# Edits to an antibody Fv against an AraC/XylS-type helix-turn-helix protein

The starting design was an antibody Fv set against an HTH araC/xylS-type domain-containing protein from Eubacteriales.

Target: MPREKEAYRDNLEALKSFLHGKYKDNRHLMTIKDVCEYLGRSFDYVQKHYNIDKKGISIETFARNLS

Starting design: VH: QVQLPESGPRLVKPSETLSLTCSVSGEKIKDAIADWTWIRQHPGKGLEWIGNIDYFLDPSYSPSLKTRLTISIDTSKNQFYLRLNSATAADTAVYYCARGDTNYYSSSPDNDGIAVWGQGTTVTVSS VL: DIVMTQSPLSLPVTPGEPASISCRSSQSLQDEYGVNLLDWYLQKPGQSPQLLIYLASNRDSGVPDRFSGSGSGTYFTLKISRVEAEDVGVYYCMQHSETPHTFGQGTKVEIK

The predicted pose of the binder on its target:
């Protein structure tokens, strides 16, 4: 399996765990606030480095961006 | 601790523009995931949400005021503003600025509503 | 606009007794995850409003545990288990499920 596919799977599982820990459900959508919290980064940093609007970002898309 | 003093003229003549400033201390607007809110209270009446501006710099306005209302931010001064054109006696009220976490896309357990309020400033619209 | 209706509008109380205030919305305040987008505020005489309860049931920091919120969908309740003299003022519910955000008309709690 390519290294990118392994990183993607690892990132996706980490994001699922993060959201489940916070919300206690199986949601797949992160708000930009969730992304800032996950990365430990400011809103300004996250806005500059990621394309996230008011609707947020799916964990699948975000995991791909992290990979 | 965040503080939100309001300032601006207390007396406004009819047809003129009501302009208020909220100065934010204790945090930087550019760094906050917050909605910067204006709420008013007419004499002897309840609270009326009039609008906010969020951290994407997108304003939302009460439909009854939207044609006259502007809410804006100046991050270099760490202030946000209320501008209400064509004032009438019906705009006489106490005006509060506030820091909110009330947007739909932020429904996490650490949302805390409108937890920080200014002290309020009375604006009278009269000849 | 979502209409918020509080009951009662006036609530005279005796200290030490419980109090209950209801808030009804013209449509459900639940988001897609089942979270109720309703907050409660207290405005004590001569003061700015202060947050008591957020998201229907969570007490804000420093709010005494005699205050509790409950409800879901279109009907919500704020309860004070034992009213104290410092609890007088006007209580407001507010919805933020859609803009414009709207308050109830207020419930004035006073010592009788």
């Amino acid at each position: 399996m390519p290294r990118e596919k392994e990183a993607y799977r690892d990132n996706l599982e980490a994001l699922k765990s993060f959201l489940h820990g916070k919300y206690k459900d199986n949601r797949h959508l992160m708000t930009i606030k969730d992304v800032c919290e996950y990365l430990g980064r400011s809103f300004d940093y996250v806005q500059k480095h990621y394309n996230i609007d008011k609707k947020g970002i799916s964990i699948e898309t975000f995991a791909r961006n992290l990979s | 601790q965040v503080q939100l003093p309001e300032s601006g003229p207390r007396l406004v003549k009819p047809s003129e523009t009501l302009s208020l400033t909220c100065s934010v201390s204790g945090e930087k607007i550019k760094d906050a995931i917050a909605d910067w809110t204006w709420i008013r209270q007419h004499p002897g009446k309840g609270l009326e949400w009039i609008g906010n501006i969020d951290y994407f710099l997108d304003p939302s306005y009460s439909p009854s005021l939207k044609t006259r209302l502007t809410i804006s931010i100046d991050t270099s001064k760490n202030q946000f503003y209320l501008r209400l054109n064509s004032a009438t006696a019906a705009d006489t009220a106490v005006y509060y600025c506030a820091r909110g976490d009330t947007n739909y896309y932020s429904s996490s357990p650490d949302n805390d509503g409108i937890a920080v309020w200014g002290q309020g400033t009375t604006v009278t619209v009269s000849s | 606009d979502i209409v918020m209706t509080q009951s009662p509008l006036s609530l005279p109380v005796t200290p030490g007794e419980p109090a209950s205030i209801s808030c009804r919305s013209s449509q459900s305040l639940q988001d897609e995850y089942g979270v109720n987008l309703l907050d409660w505020y207290l405005q004590k005489p001569g003061q700015s409003p202060q947050l008591l309860i957020y998201l229907a049931s969570n007490r804000d920091s420093g709010v005494p545990d005699r205050f509790s919120g409950s409800g879901s969908g279109t009907y919500f309740t704020l309860k004070i288990s034992r009213v104290e003299a410092e609890d007088v003022g006007v209580y407001y519910c507010m919805q933020h499920s859609e803009t414009p955000h709207t308050f109830g008309q207020g419930t004035k709690v006073e010592i009788k």

All structures and changes in binding came from computation, not measurement. Binder residues are marked HC (heavy chain) or LC (light chain) and numbered sequentially along each; unmarked residues are the target's.

HC Ile33 (CDR-H1) and HC Tyr55 and HC Phe56 (CDR-H2) gathered around helical Phe43. HC Asp54 and HC Asp58 paired with Lys54 in a target loop. In CDR-H3, HC Asp101 and HC Asp110 paired with helical Lys33, while LC Tyr33 (CDR-L1) rested on Arg27. Each trial modified the best design so far, termed the template.

## Trial 1

HC p.Ile33Trp + HC p.Asp110Trp greatly reduced predicted binding. The isoleucine had lain against Lys33, Cys36 and Phe43, and the aspartate had bridged to Lys33. No reliable pose emerged, so crowding by the bulky indoles and loss of charge pairing remained conjectures.

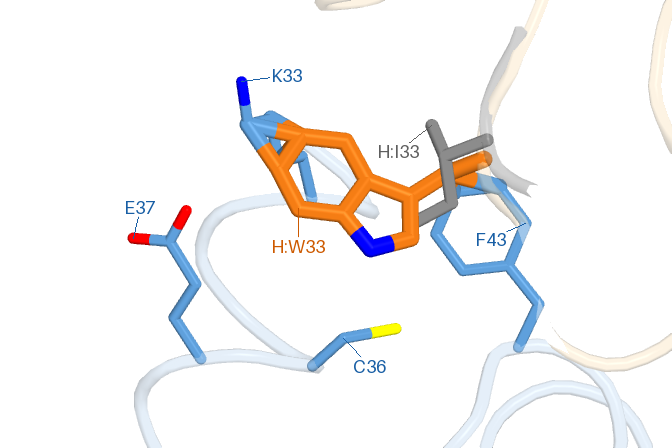
HC p.Ile33Trp with Lys33, Cys36 and Phe43; close-ups show old side chains in gray, new ones in orange and target residues in blue. In every panel, a dashed line is a polar contact in that particular model; a bond that most other predictions lack is treated as absent in the text.

## Trial 2

The HC p.Ala32Ser + HC p.Phe56Met + HC p.Ala115Asp variant was predicted to be about as able to bind as the template. Methionine kept Lys54 but gave up the ring's contacts with Ile32, Phe43 and Asp53. HC Ser32 grazed Phe43, HC Asp115 had no lasting partner, and HC Ile33 shifted from Cys36 to Ile32, possibly compensating.

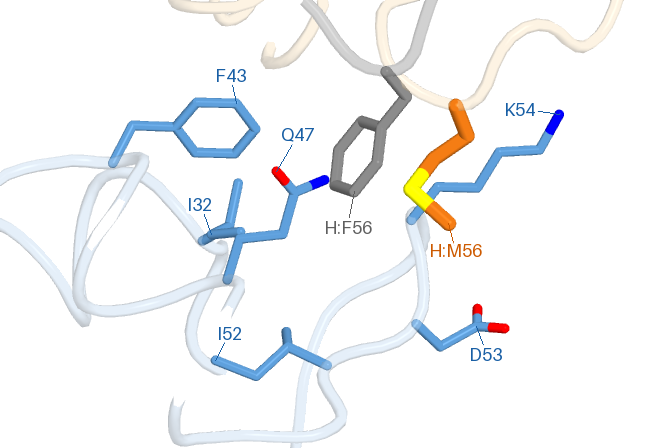
HC p.Phe56Met with Ile32, Phe43, Asp53 and Lys54.

## Trial 3

HC p.Ser108Arg made little difference to predicted binding. Serine had rested on Tyr23; arginine lay along Lys33 and formed salt bridges with Asp34 and Glu37. Repulsion from Lys22 and Lys33 may have offset those pairings.

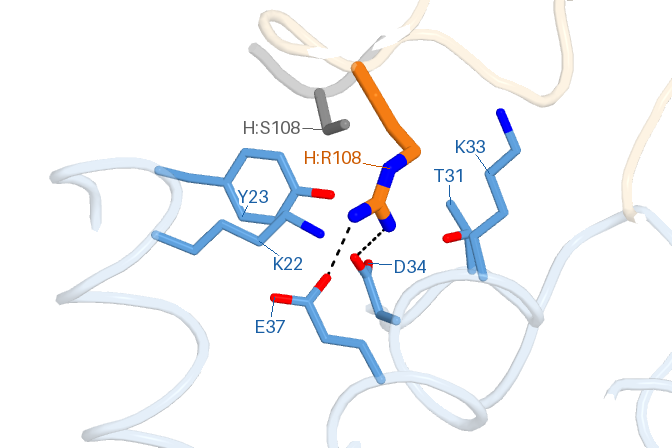
HC p.Ser108Arg with Lys22, Lys33, Asp34 and Glu37.

## Trial 4

With HC p.Tyr55Pro, the binder was expected to bind better, and this variant became the template. Proline gave up Ile32 but retained Phe43, and HC Asp31 gained a backbone-to-backbone hydrogen bond with Phe43. The small, rigid ring may have let the neighboring CDR-H1 settle against the helix.

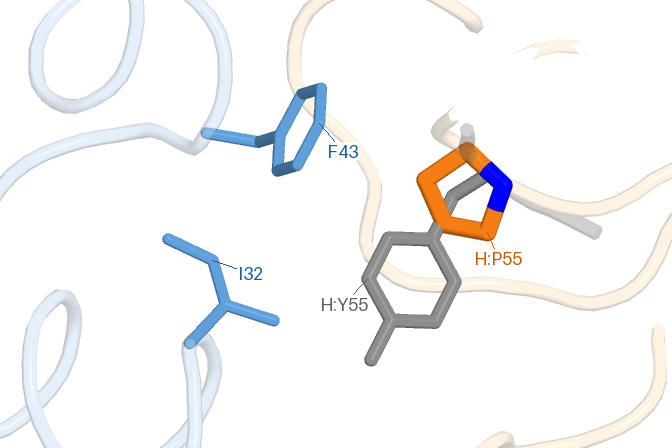
HC p.Tyr55Pro with Ile32 and Phe43.

## Trial 5

After HC p.Ala32Thr + HC p.Asp101Gly + HC p.Tyr104Ser, the binder showed a loss in predicted affinity. These positions surrendered, respectively, a light touch on Phe43, the Lys33 salt bridge and packing on Lys54. The HC Asp31 backbone bond and a bridge from HC Lys30 to Asp44 also vanished, although HC Ser107 gained a hydrogen bond to Arg27. No single edit could be blamed, and the template stood.

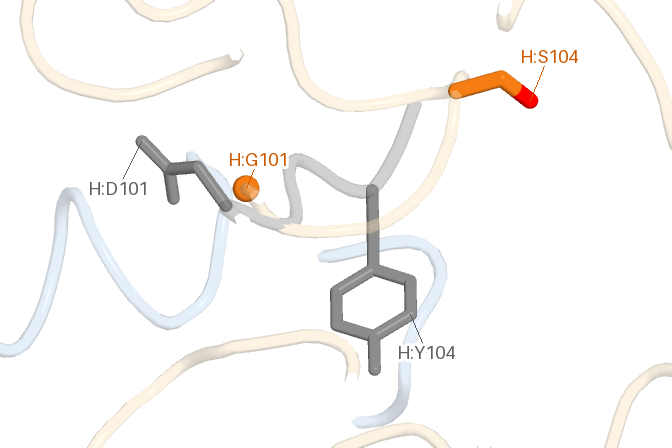
HC p.Tyr104Ser and HC p.Asp101Gly, with the old binder laid onto the new pose and no target residue near enough to draw.

## Trial 6

Modelling placed HC p.Ser108Arg, now alongside HC Pro55, level with the template. Where serine had brushed Lys22 and Tyr23, arginine packed against Tyr23 and Lys33 and again reached Asp34 and Glu37. Attraction and repulsion by the nearby lysines apparently still balanced.

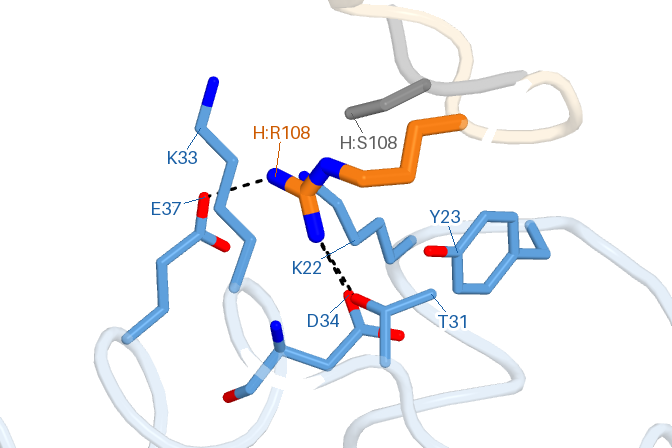
HC p.Ser108Arg with Tyr23, Lys33, Asp34 and Glu37.

## Trial 7

HC p.Asp58Asn + HC p.Asp110Arg + LC p.Tyr33His sharply weakened predicted binding. The aspartates had paired with Lys54 and with Lys22 and Lys33, respectively, and the tyrosine had contacted Arg27. No pose was trustworthy, but neutralizing one acid and reversing the other plausibly suited these lysines poorly.

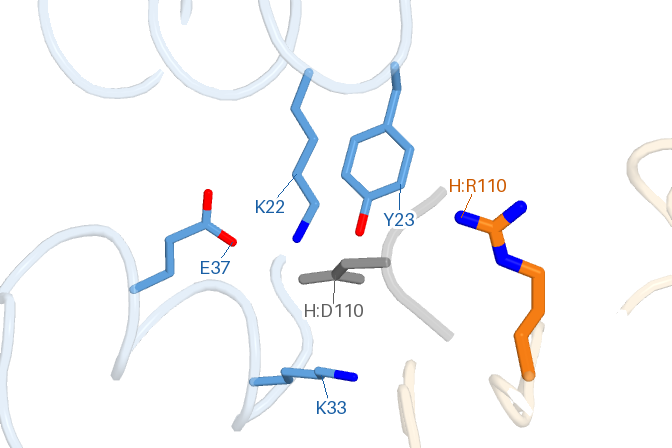
HC p.Asp110Arg, laid onto the earlier design's pose, with Lys22, Lys33 and Glu37.

## Trial 8

The HC p.Ile33Val + HC p.Phe56Tyr variant was predicted to be far better able to bind, and became the template. The shorter valine kept Lys33 and Phe43 while releasing Ile32 and Cys36. Tyrosine also left Ile32, but retained Phe43, Asp53 and Lys54 and hydrogen-bonded to the Ile52 backbone. A less crowded fit, the new bond or both could have contributed.

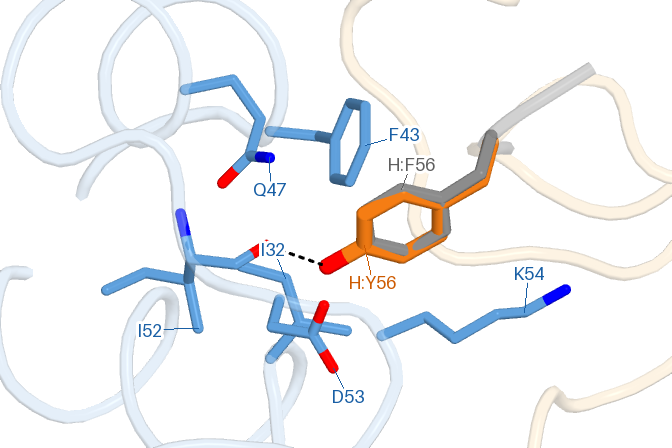
HC p.Phe56Tyr with Phe43, Ile52, Asp53 and Lys54.

## Trial 9

HC p.Ser107Val + HC p.Ser108Arg left predicted binding much as it was. Valine, lacking a hydroxyl, lost the Arg27 hydrogen bond and only skimmed Tyr23. Arginine paired with Glu37 but lay against the like-charged Lys22 and Lys33.

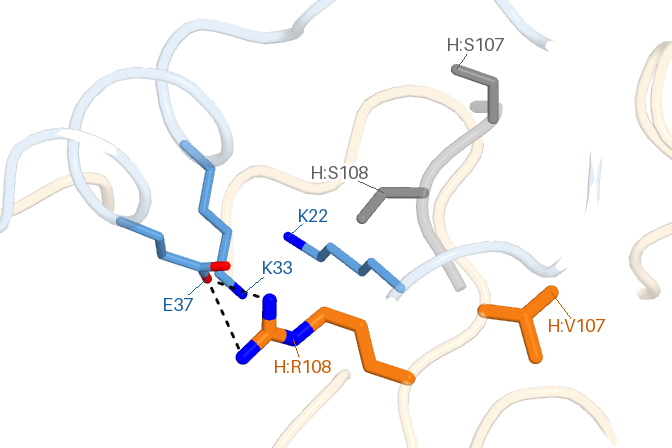
HC p.Ser107Val and HC p.Ser108Arg, with the old binder laid onto the new pose, beside Lys22, Lys33 and Glu37.

## Trial 10

With HC p.Ser107Val alone, the binder was expected to bind about equally well. The Arg27 hydrogen bond disappeared without replacement, and HC Pro109 left Lys22, suggesting that neither contact contributed much.

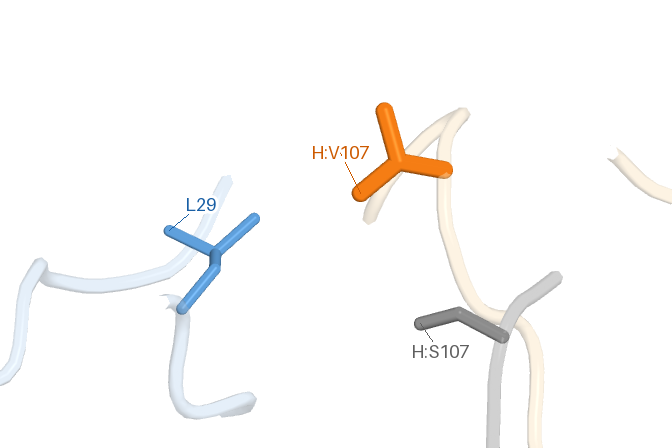
HC p.Ser107Val, with the old binder laid onto the new pose, beside Leu29.

## Trial 11

After HC p.Tyr56Ser + LC p.Tyr33Phe, predicted affinity fell steeply, and no dependable pose remained. Serine was probably too small to span Phe43, Asp53 and Lys54 as tyrosine had, although removing the hydroxyl from the ring beside Arg27 could also have mattered.

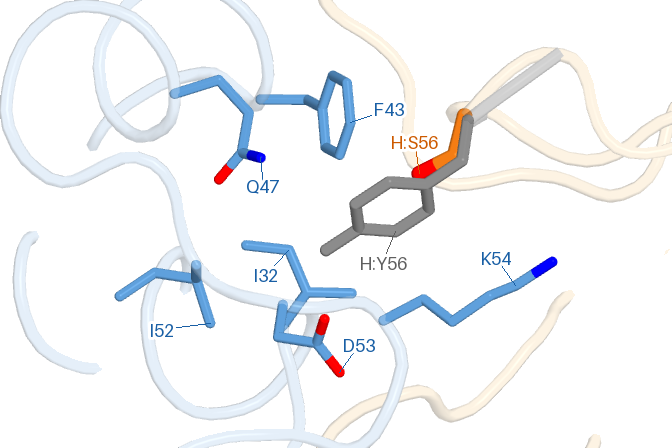
HC p.Tyr56Ser, laid onto the earlier design's pose, with Phe43, Ile52, Asp53 and Lys54.

## Trial 12

Modelling placed HC p.Tyr56Phe + HC p.Tyr105Gly roughly level with the template. Phenylalanine lost the Ile52 bond but regained Ile32 and kept the other packing; glycine forfeited contact with Lys55. The hydroxyl at HC 56 thus seemed dispensable, hinting that HC Val33 had mattered in trial 8.

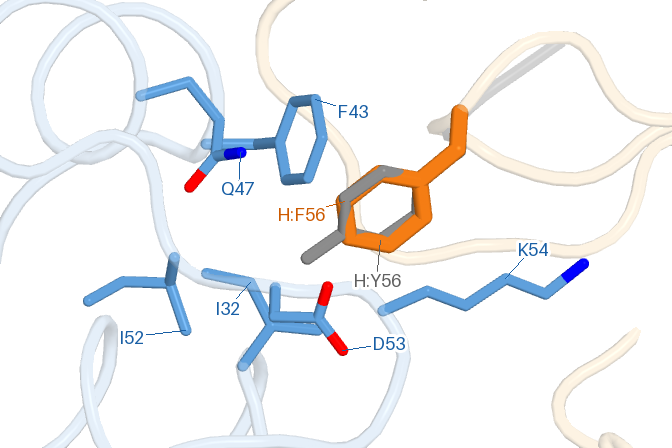
HC p.Tyr56Phe with Ile32, Phe43, Ile52 and Lys54.

## Trial 13

HC p.Ser107Val + HC p.Ser108Arg + LC p.His96Arg strengthened predicted binding, and all three entered the template. Valine again traded the Arg27 bond for a light touch on Tyr23. HC Arg108 bridged to both Asp34 and Glu37, while HC Asp110 lost Lys22. Only LC p.His96Arg, in CDR-L3, distinguished this variant from trial 9, yet neither residue there steadily touched the target. Its effect in this combination was presumably indirect.

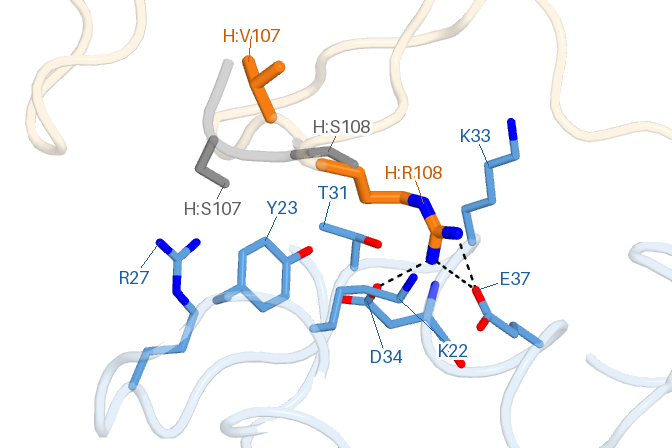
HC p.Ser107Val and HC p.Ser108Arg with Tyr23, Arg27, Asp34 and Glu37.

## Trial 14

The HC p.Val33Tyr + HC p.Pro109Thr + LC p.Tyr33Ile variant was predicted to be far less able to bind and could not be placed reliably. Tyrosine may have overfilled the valine's site between Lys33 and Phe43. However, the proline against Lys22 and Tyr23 and the ring against Arg27 were removed too.

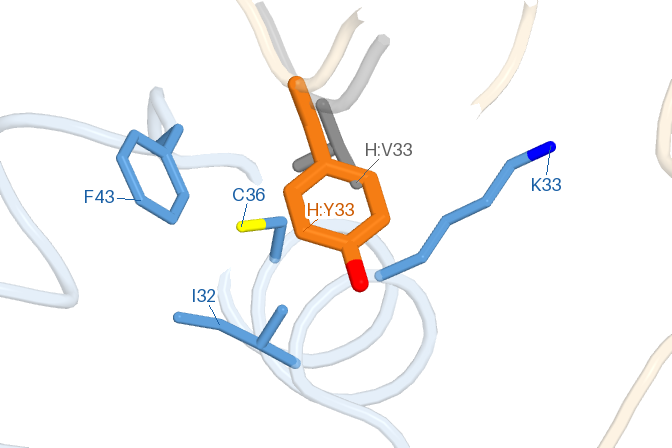
HC p.Val33Tyr with Ile32, Lys33, Cys36 and Phe43.

## Trial 15

HC p.Ser106Asn left predicted binding essentially unchanged and was not retained. Asparagine preserved serine's hydrogen bond to Arg27, packed against Arg27 and Thr31, and bonded to the Leu29 backbone; HC Tyr105 also reached Leu29. The contacts did not explain why these additions brought no benefit.

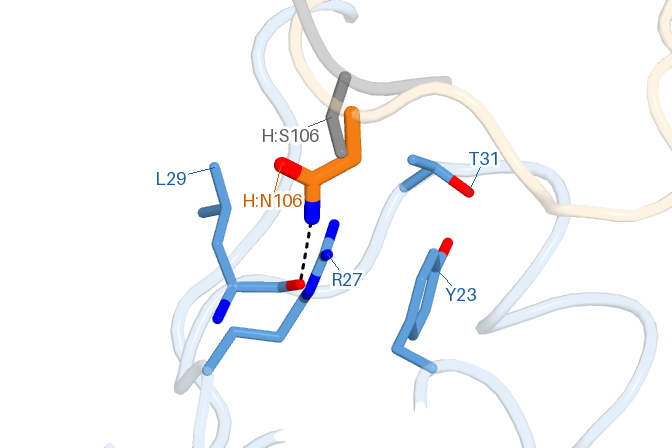
HC p.Ser106Asn with Arg27, Leu29 and Thr31.

## Trial 16

With HC p.Tyr56Pro, the binder was expected to bind far worse, and no credible pose was found. Proline probably lacked the reach to cover Phe43, Asp53 and Lys54, and may have distorted CDR-H2 by following another proline.

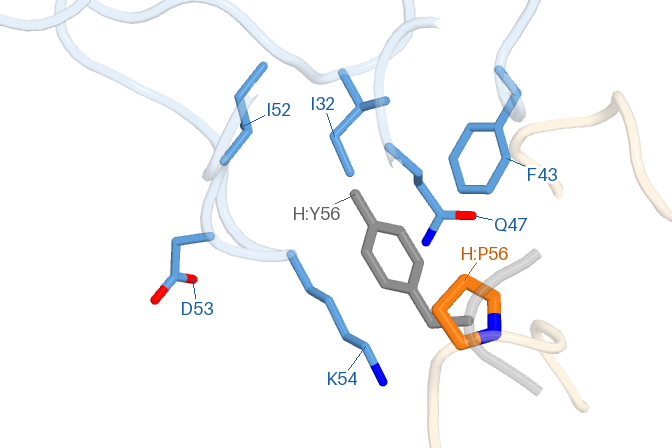
HC p.Tyr56Pro with Phe43, Ile52, Asp53 and Lys54.

## Trial 17

After HC p.Pro55Tyr + HC p.Tyr56Phe + HC p.Tyr104Pro, the binder showed a large loss in predicted affinity. Both restored rings contacted Ile32 and Phe43, but HC 56 lost Asp53 and the Ile52 bond, and HC 104 left Lys54. Since phenylalanine had been tolerated in trial 12, the other two edits were likelier causes.

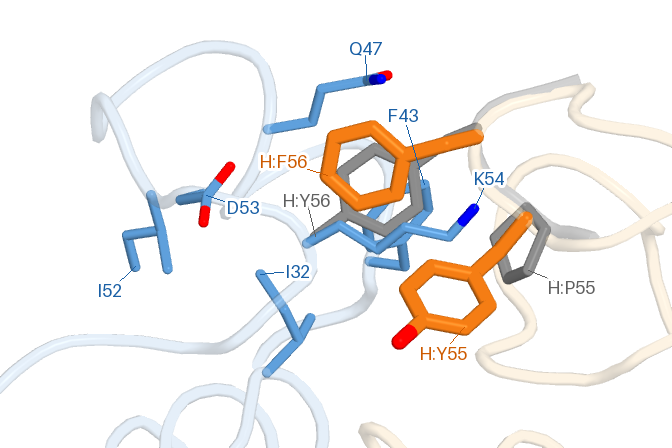
HC p.Pro55Tyr and HC p.Tyr56Phe with Ile32, Phe43 and Lys54.

## Final design and target preferences

The best design came from trial 13, with a confidently modelled interface and far stronger predicted binding than the start. It carried HC p.Ile33Val + HC p.Tyr55Pro + HC p.Phe56Tyr + HC p.Ser107Val + HC p.Ser108Arg + LC p.His96Arg.

Final design: VH: QVQLPESGPRLVKPSETLSLTCSVSGEKIKDAVADWTWIRQHPGKGLEWIGNIDPYLDPSYSPSLKTRLTISIDTSKNQFYLRLNSATAADTAVYYCARGDTNYYSVRPDNDGIAVWGQGTTVTVSS VL: DIVMTQSPLSLPVTPGEPASISCRSSQSLQDEYGVNLLDWYLQKPGQSPQLLIYLASNRDSGVPDRFSGSGSGTYFTLKISRVEAEDVGVYYCMQRSETPHTFGQGTKVEIK

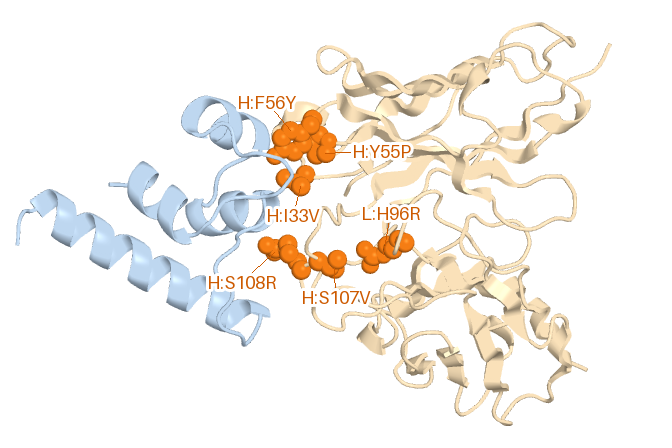
The final complex, with the target in pale blue, the binder in pale orange and side chains differing from the start as orange spheres.

Around Phe43, the predictions favored a compact aliphatic residue at HC 33, proline at HC 55 and a large side chain, tyrosine or phenylalanine, at HC 56. HC Lys30 and HC Asp31 added backbone bonds to Asp44 and Phe43. Lys54 was held by HC Asp54, HC Asp58 and HC Tyr104, and Lys33 by HC Asp101, arguing for acids and flat rings beside these lysines. HC 105 to 108 tolerated change, and HC Arg108 accompanied a gain only together with HC Val107 and LC Arg96.

The predictions most clearly disfavored proline at HC 56. On the weaker evidence of combined edits, they also argued against serine there, aromatic bulk at HC 33, removal of the lysine-facing acids, including HC Asp110, and replacement of HC Tyr104 or LC Tyr33.